The target was a NIF system FeS cluster assembly NifU C-terminal domain-containing protein: MNKDLLKKKVESALEEIRPFLLSDGGDISLLSINDNIVKVQLMGNCVSCTVNQMTLKNGVEMTIKNHAPQIKEVISVE

The starting binder was a nanobody: QVQLVETGGGLVQPGGSLRLSCTASGFDSTSTSHTWYRQAPGKQRELVAVILVLFDMTNYTDSVRGRFTISRDNTKNMVYLQMNSLKPEDTAVYYCNVGSSTSWGQGTQVTVSS

Computed backbone of the complex, before any changes:
């Protein structure tokens, strides 16, 4: 799979998650994809804090792997 | 091609309730999020509610939190928005969507008026 297609798949996953984060005043950005490892940044203020951060990080990884099954790991940078 | 059909809108008094329904078809099997948006005349479309099916998590914009509930019926491939304690400010056309789709349905009008 070429790098452009992999990036598009990862970005599609982030777009599914973004409305959930925006509802709490948060956001997410893609930092890098290297060796099938994705780095993302979770940003923003938690207005109502409706979800556990570990659960959110696991959900982000699951969504990314659902779109791009070859991804080995997703690292969240704060 | 993604197709979205919204139903259940209508005219209701303040404090009343409505249940909106969304039928979605033609979306990619990787799409696992469902959303409701609303748009009043002359205003931007705004997010109302979202459900992330893979981990059964929901979220809402602050103005509806505690009054609206998004849910999904897997057996009927239906997504719902239960709207309680309706206010005139909730008057809008309501739209559902799925995943990162940029396609939109006709929407369903909700009017809250005495």
């Amino acid at each position: 799979m070429n790098k452009d297609l992999l990036k598009k798949k990862v970005e599609s996953a982030l777009e599914e998650i973004r409305p959930f984060l925006l509802s709490d005043g948060g956001d997410i950005s893609l930092l890098s994809i290297n060796d099938n490892i994705v780095k993302v940044q979770l940003m923003g203020n938690c207005v109502s804090c409706t979800v556990n951060q570990m659960t959110l990080k696991n959900g982000v990884e699951m969504t990314i792997k659902n779109h791009a099954p070859q991804i080995k790991e997703v690292i969240s940078v704060e | 091609q993604v197709q979205l059909v919204e139903t259940g809108g209508g005219l209701v008094q303040p404090g009343g309730s409505l249940r909106l329904s969304c039928t979605a078809s033609g979306f990619d099997s990787t799409s696992t999020s469902h959303t409701w948006y609303r748009q009043a005349p002359g205003k931007q479309r705004e997010l109302v509610a979202v459900i992330l099916v893979l981990f059964d998590m929901t979220n809402y914009t602050d103005s509806v939190r505690g009054r609206f509930t998004i849910s999904r019926d897997n057996t009927k491939n239906m997504v719902y928005l239960q709207m309680n304690s309706l206010k005139p400010e909730d008057t809008a056309v309501y739209y559902c969507n799925v995943g990162s789709s940029t396609s939109w349905g006709q929407g369903t009008q909700v009017t809250v008026s005495s």

The site was mostly helical. One stretch of the target offered acidic E15, E16 and D24 around nonpolar P19 and F20, and another presented G59, M62, N66 and H67. The binder met them mainly through its CDR1 and CDR2 loops. Numbering is sequential along each chain, with no antibody scheme applied.

Every structure and outcome here reflects a prediction model's view of the interface rather than a lab measurement.

## Variant 1: F55Q, N59M, G99Y

With F55Q and N59M in CDR2 and G99Y in CDR3, the binder was expected to bind far less tightly. Originally, F55 rested on target G59, N59 hydrogen-bonded to target F20 and D24, and G99 grazed target E16. The variant had no reliable pose, so losing those hydrogen bonds is only one possible cause.

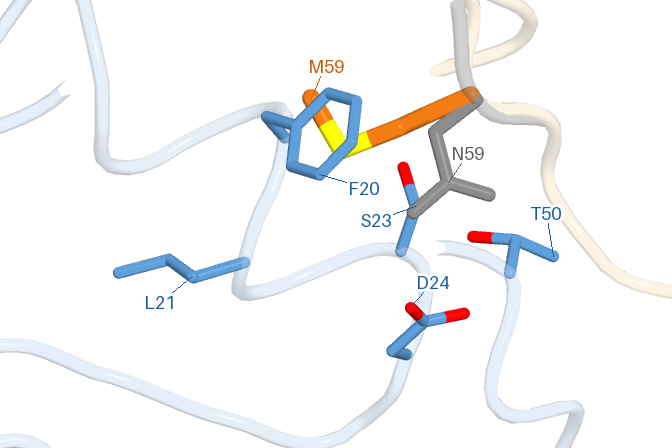
N59M overlaid on the earlier pose near target F20, S23 and D24, with the old side chain gray, the new one orange and target residues blue. In every panel, a dashed line is a polar contact in that particular model; the text counts only contacts that most of the models share.

## Variant 2: S31R

The S31R variant was predicted to lose affinity. This CDR1 serine only brushed target E16. Arginine might seem a natural partner for that glutamate, but no dependable pose emerged to support the pairing.

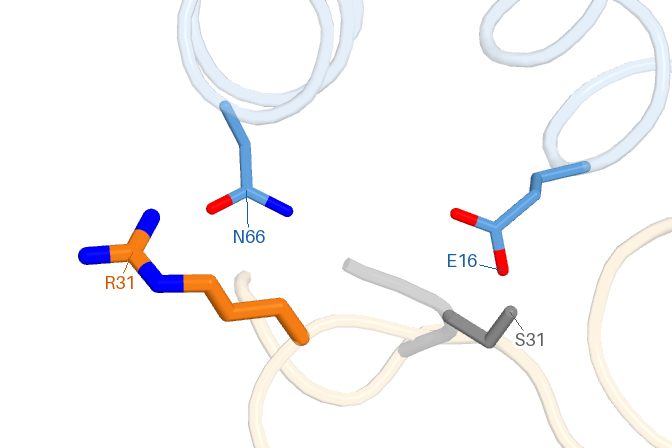
S31R overlaid on the earlier pose near target E16 and N66.

## Variant 3: N59S

The computed consequence of N59S was weakened binding. Serine still touched target F20 and hydrogen-bonded to target S23 and D24, but lacked asparagine's bond to the F20 backbone, perhaps because it was too short. Binder V50 also lost contact with target P19.

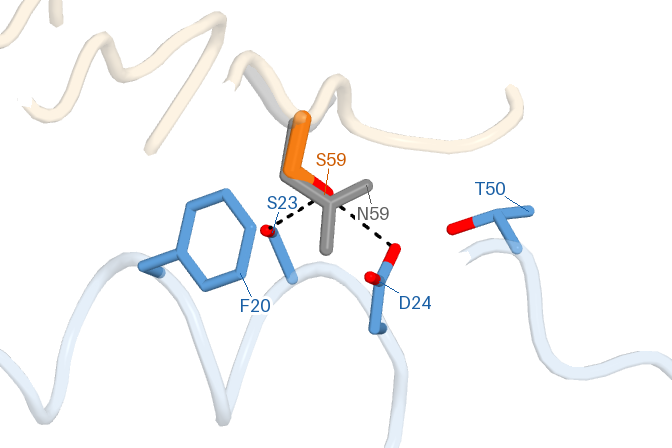
N59S beside target F20, S23 and D24.

## Variant 4: H34F, S100T, T102S

The variant carrying H34F, S100T and T102S engaged the modelled target about as strongly as the starting design, which stayed the best design so far. In CDR3, T100 settled against target E15 and E16, which serine had only skimmed, while binder T35 lost target P19. Those changes may have offset each other. Binder positions 34 and 102 made no lasting contact before or after.

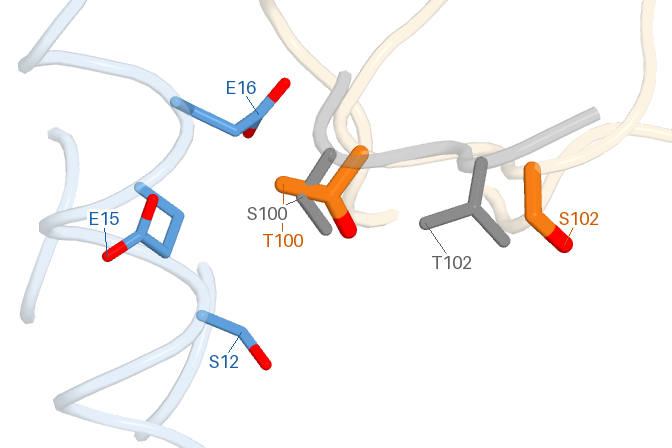
S100T and T102S with target S12, E15 and E16.

## Variant 5: T30N, S31N, V50W

Under T30N, S31N and V50W, the predicted interface became much weaker. T30 had held target N66 and H67 through backbone hydrogen bonds, and V50 in CDR2 had fitted against target P19 and F20. Tryptophan may have overcrowded that spot, but an uncertain pose and simultaneous edits left the cause open.

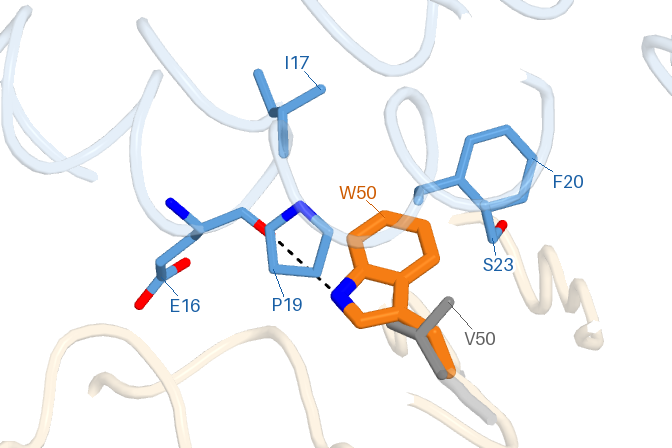
V50W beside target P19 and F20.

## Variant 6: T30N, L54Y, F55Y

Together, T30N, L54Y and F55Y were computed to be unfavorable for binding. The CDR2 tyrosines reached further, Y54 adding target T63 and a hydrogen bond to N66, and Y55 adding target T55 and N58. However, N30 lost target H67, S33 lost a hydrogen bond to target E16, and packing on target P19 thinned. The larger rings may have gained their contacts at the expense of others.

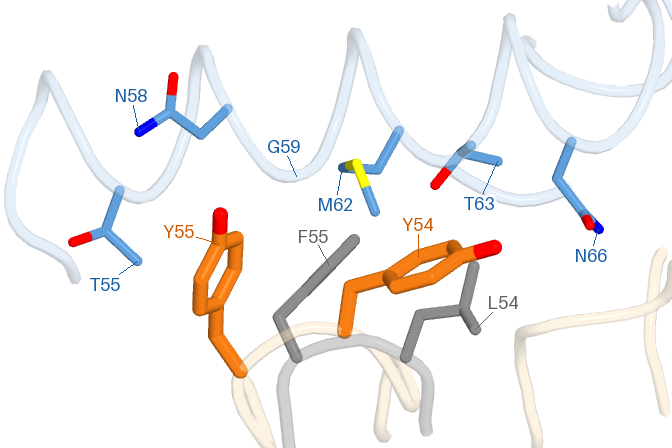
L54Y and F55Y near target G59, M62, T63 and N66.

## Variant 7: S33D, S100T

With S33D and S100T, the binder was expected to bind much more loosely. S33 in CDR1 had gripped target E16 through backbone and side-chain hydrogen bonds. No trustworthy pose emerged, but repulsion between aspartate and glutamate is a plausible cause, especially as S100T had appeared in a neutral combination.

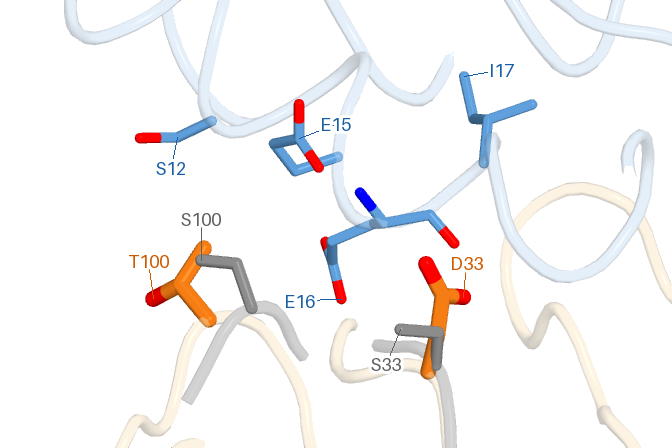
S33D and S100T overlaid on the earlier pose near target E15 and E16.

## Variant 8: S33Y, G99N

The variant with S33Y and G99N was predicted to lose a great deal of affinity. Both edits enlarged small residues beside target E16, possibly disrupting its hydrogen bonds to CDR1. The binder could not be placed confidently enough to tell.

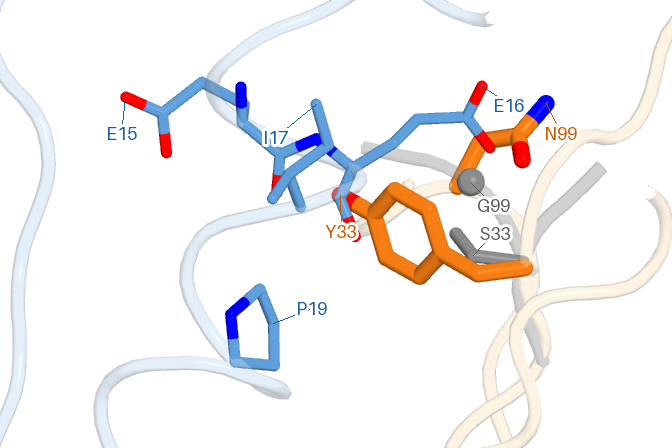
S33Y and G99N overlaid on the earlier pose near target E16, I17 and P19.

## Variant 9: F55V

The modelled consequence of F55V was strengthened binding, making this the best design so far. Valine kept phenylalanine's contact with target G59 and added M62. Glycine leaves a shallow hollow on a helix, which a compact, branched side chain may fit better than a ring.

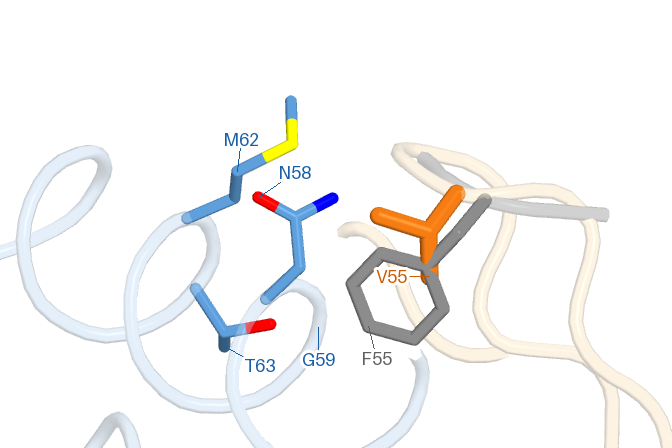
F55V beside target G59 and M62.

## Variant 10: T58F

With T58F added, the binder engaged the target more strongly in the prediction, and the edit was carried forward. This CDR2 threonine had grazed target F20, and phenylalanine grazed both F20 and target T50. Such faint contacts do not explain the gain.

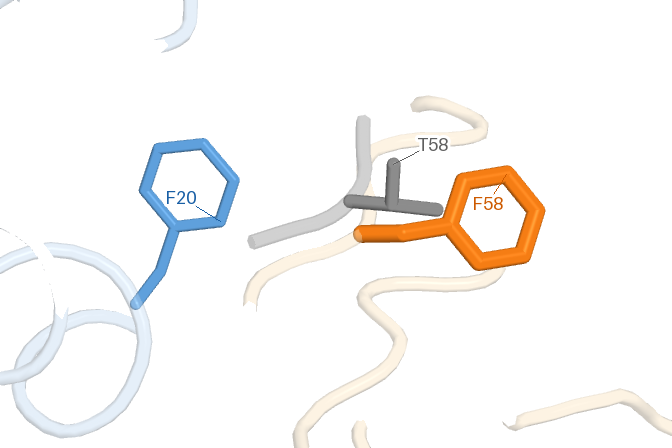
T58F near target F20.

## Variant 11: S31Y

Under S31Y, the computed interface became weaker. Tyrosine traded serine's light touch on target E16 for packing against target H67, while binder S100 lost the contact it had by then formed with target E15. The ring may have nudged the binder out of position.

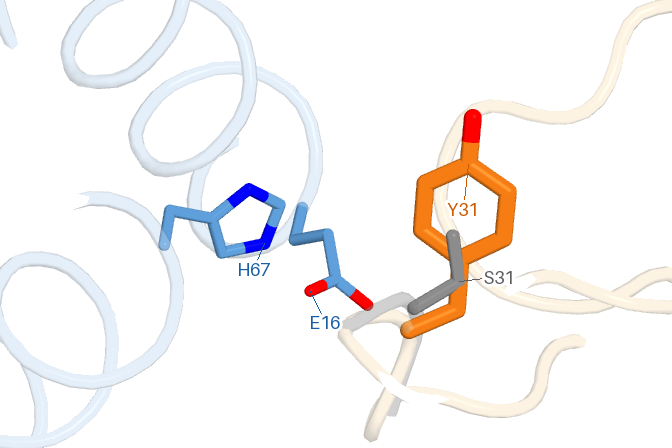
S31Y with target E16 and H67.

## Variant 12: T32R, S100R

The predicted effect of T32R with S100R was strongly unfavorable. R100 kept target E15 and added S12, but R32 lacked threonine's backbone hydrogen bond to target E16, and binder T30 stopped packing against target H67. Positive charge near the acidic patch apparently could not compensate for a disturbed CDR1.

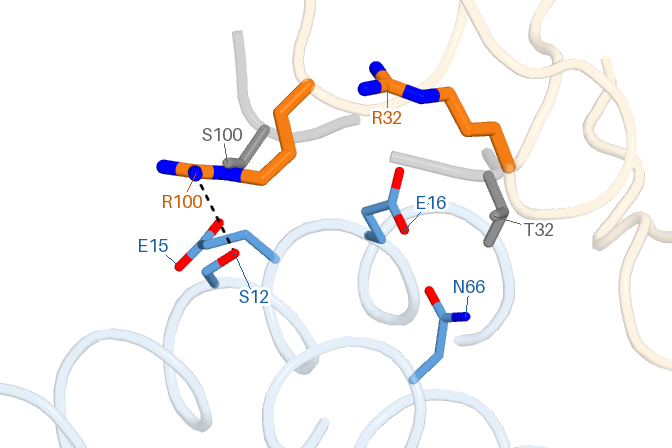
T32R and S100R with target S12, E15 and E16.

## Variant 13: S31I

With S31I, the binder was expected to bind far less tightly. Isoleucine made no stable target contact, and neighboring T30 lost its backbone hydrogen bonds to target N66 and H67. That suggests position 31 influenced how CDR1 sat.

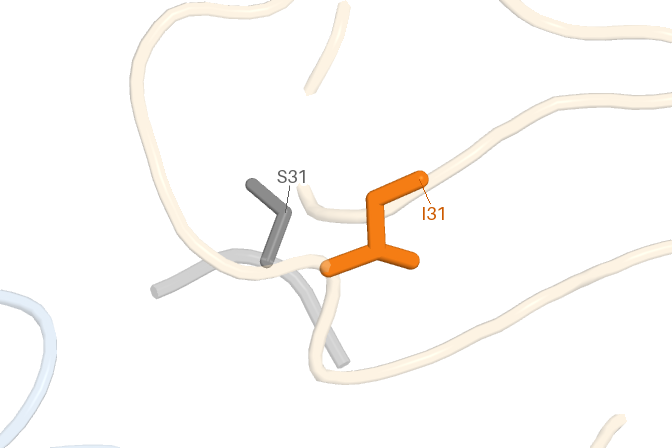
S31I with the old binder overlaid on the new pose and no target residue close enough to draw.

## Variant 14: S31I, H34R, S100Y

The variant combining S31I, H34R and S100Y was predicted to gain affinity and became the best design so far. Where S100 had touched target E15, Y100 spread across S12, E15 and E16. I31 grazed target E16, R34 made no steady contact, and T30 kept its bonds. Since S31I alone had hurt, one or both companion edits probably rescued it. The tyrosine's broad contact is an appealing explanation, but it was not tested separately.

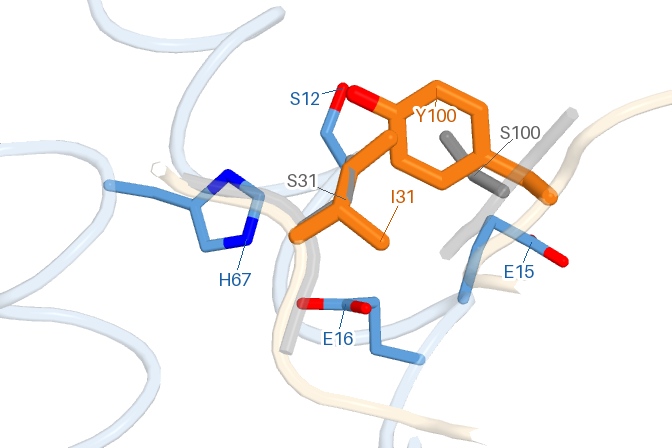
S31I and S100Y with target S12, E15, E16 and H67.

## Variant 15: L52N

The computed consequence of L52N was greatly weakened binding. Leucine in CDR2 had lain against the ring of target F20, and a polar amide probably suited that greasy surface poorly. The variant's pose was unresolved.

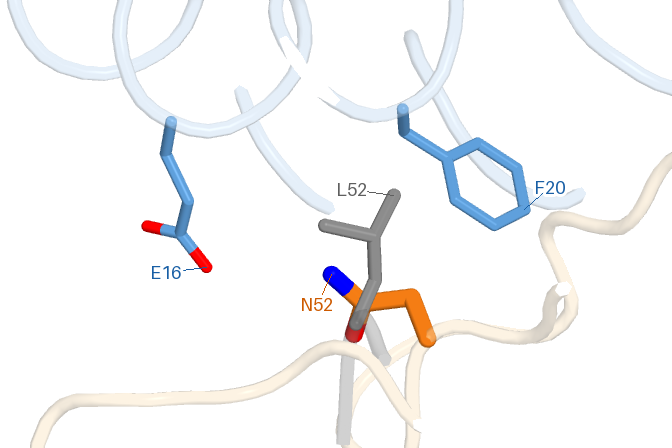
L52N near target E16 and F20.

## Variant 16: L52I, F58W

The variant with L52I and F58W engaged the modelled target more strongly than the best design so far, and both edits were kept. Position 52 stayed hydrophobic but shifted from target F20 to I17. W58, like phenylalanine, only skimmed target F20 and T50. A better fit at 52 is plausible, though either edit could have been responsible.

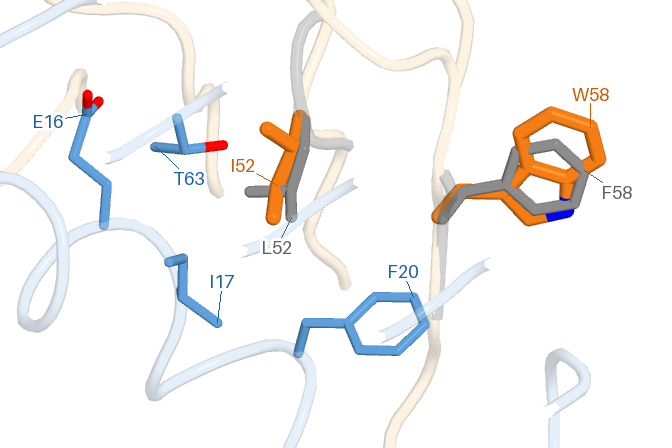
L52I and F58W with target I17 and F20.

## Variant 17: S33W

Under S33W, the predicted interface became far weaker. Tryptophan removed the hydroxyl that bonded to target E16 and was probably too bulky for the space, although no reliable pose confirmed this.

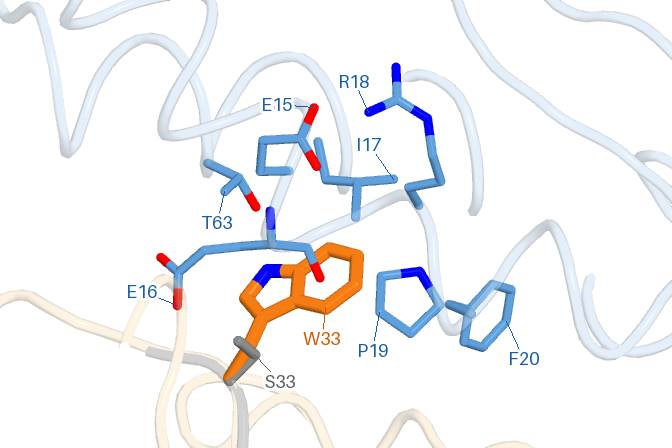
S33W overlaid on the earlier pose near target E16, I17 and P19.

## What the predictions favor

The best design overall was variant 16, carrying S31I, H34R, L52I, F55V, T58W and S100Y. It had a confidently modelled interface and was predicted to bind far better than the start.

Its sequence: QVQLVETGGGLVQPGGSLRLSCTASGFDSTITSRTWYRQAPGKQRELVAVIIVLVDMWNYTDSVRGRFTISRDNTKNMVYLQMNSLKPEDTAVYYCNVGYSTSWGQGTQVTVSS

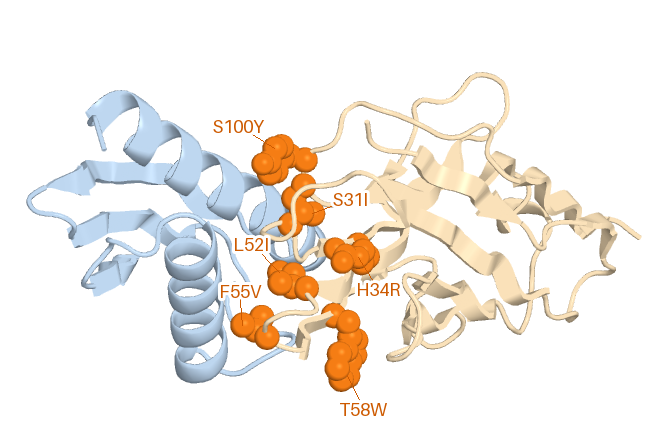
The final complex, with the target pale blue, the binder pale orange and side chains that differ from the start as orange spheres.

Against this target, the predictions favor a CDR1 that keeps its hydrogen bonds: T30 to target N66 and H67, and T32 and a small, polar S33 to target E16. In CDR2, they prefer asparagine at 59, bonding to the target's F20 backbone and to D24, which also forms a salt bridge with binder R65.

They also favor aliphatic side chains at binder positions 47, 50 and 52 over target I17, P19 and F20, and at 54 and 55 over target G59 and M62. An aromatic at binder position 58 helped for unclear reasons, and tyrosine at 100 belonged to a favorable combination.

The edits to avoid are bulk or negative charge at 33, a polar residue at 52, a shorter side chain at 59 and, less certainly, tryptophan at 50 or arginine at 32. Position 31 depended on context: every lone replacement lowered predicted binding, and isoleucine was accepted only alongside H34R and S100Y.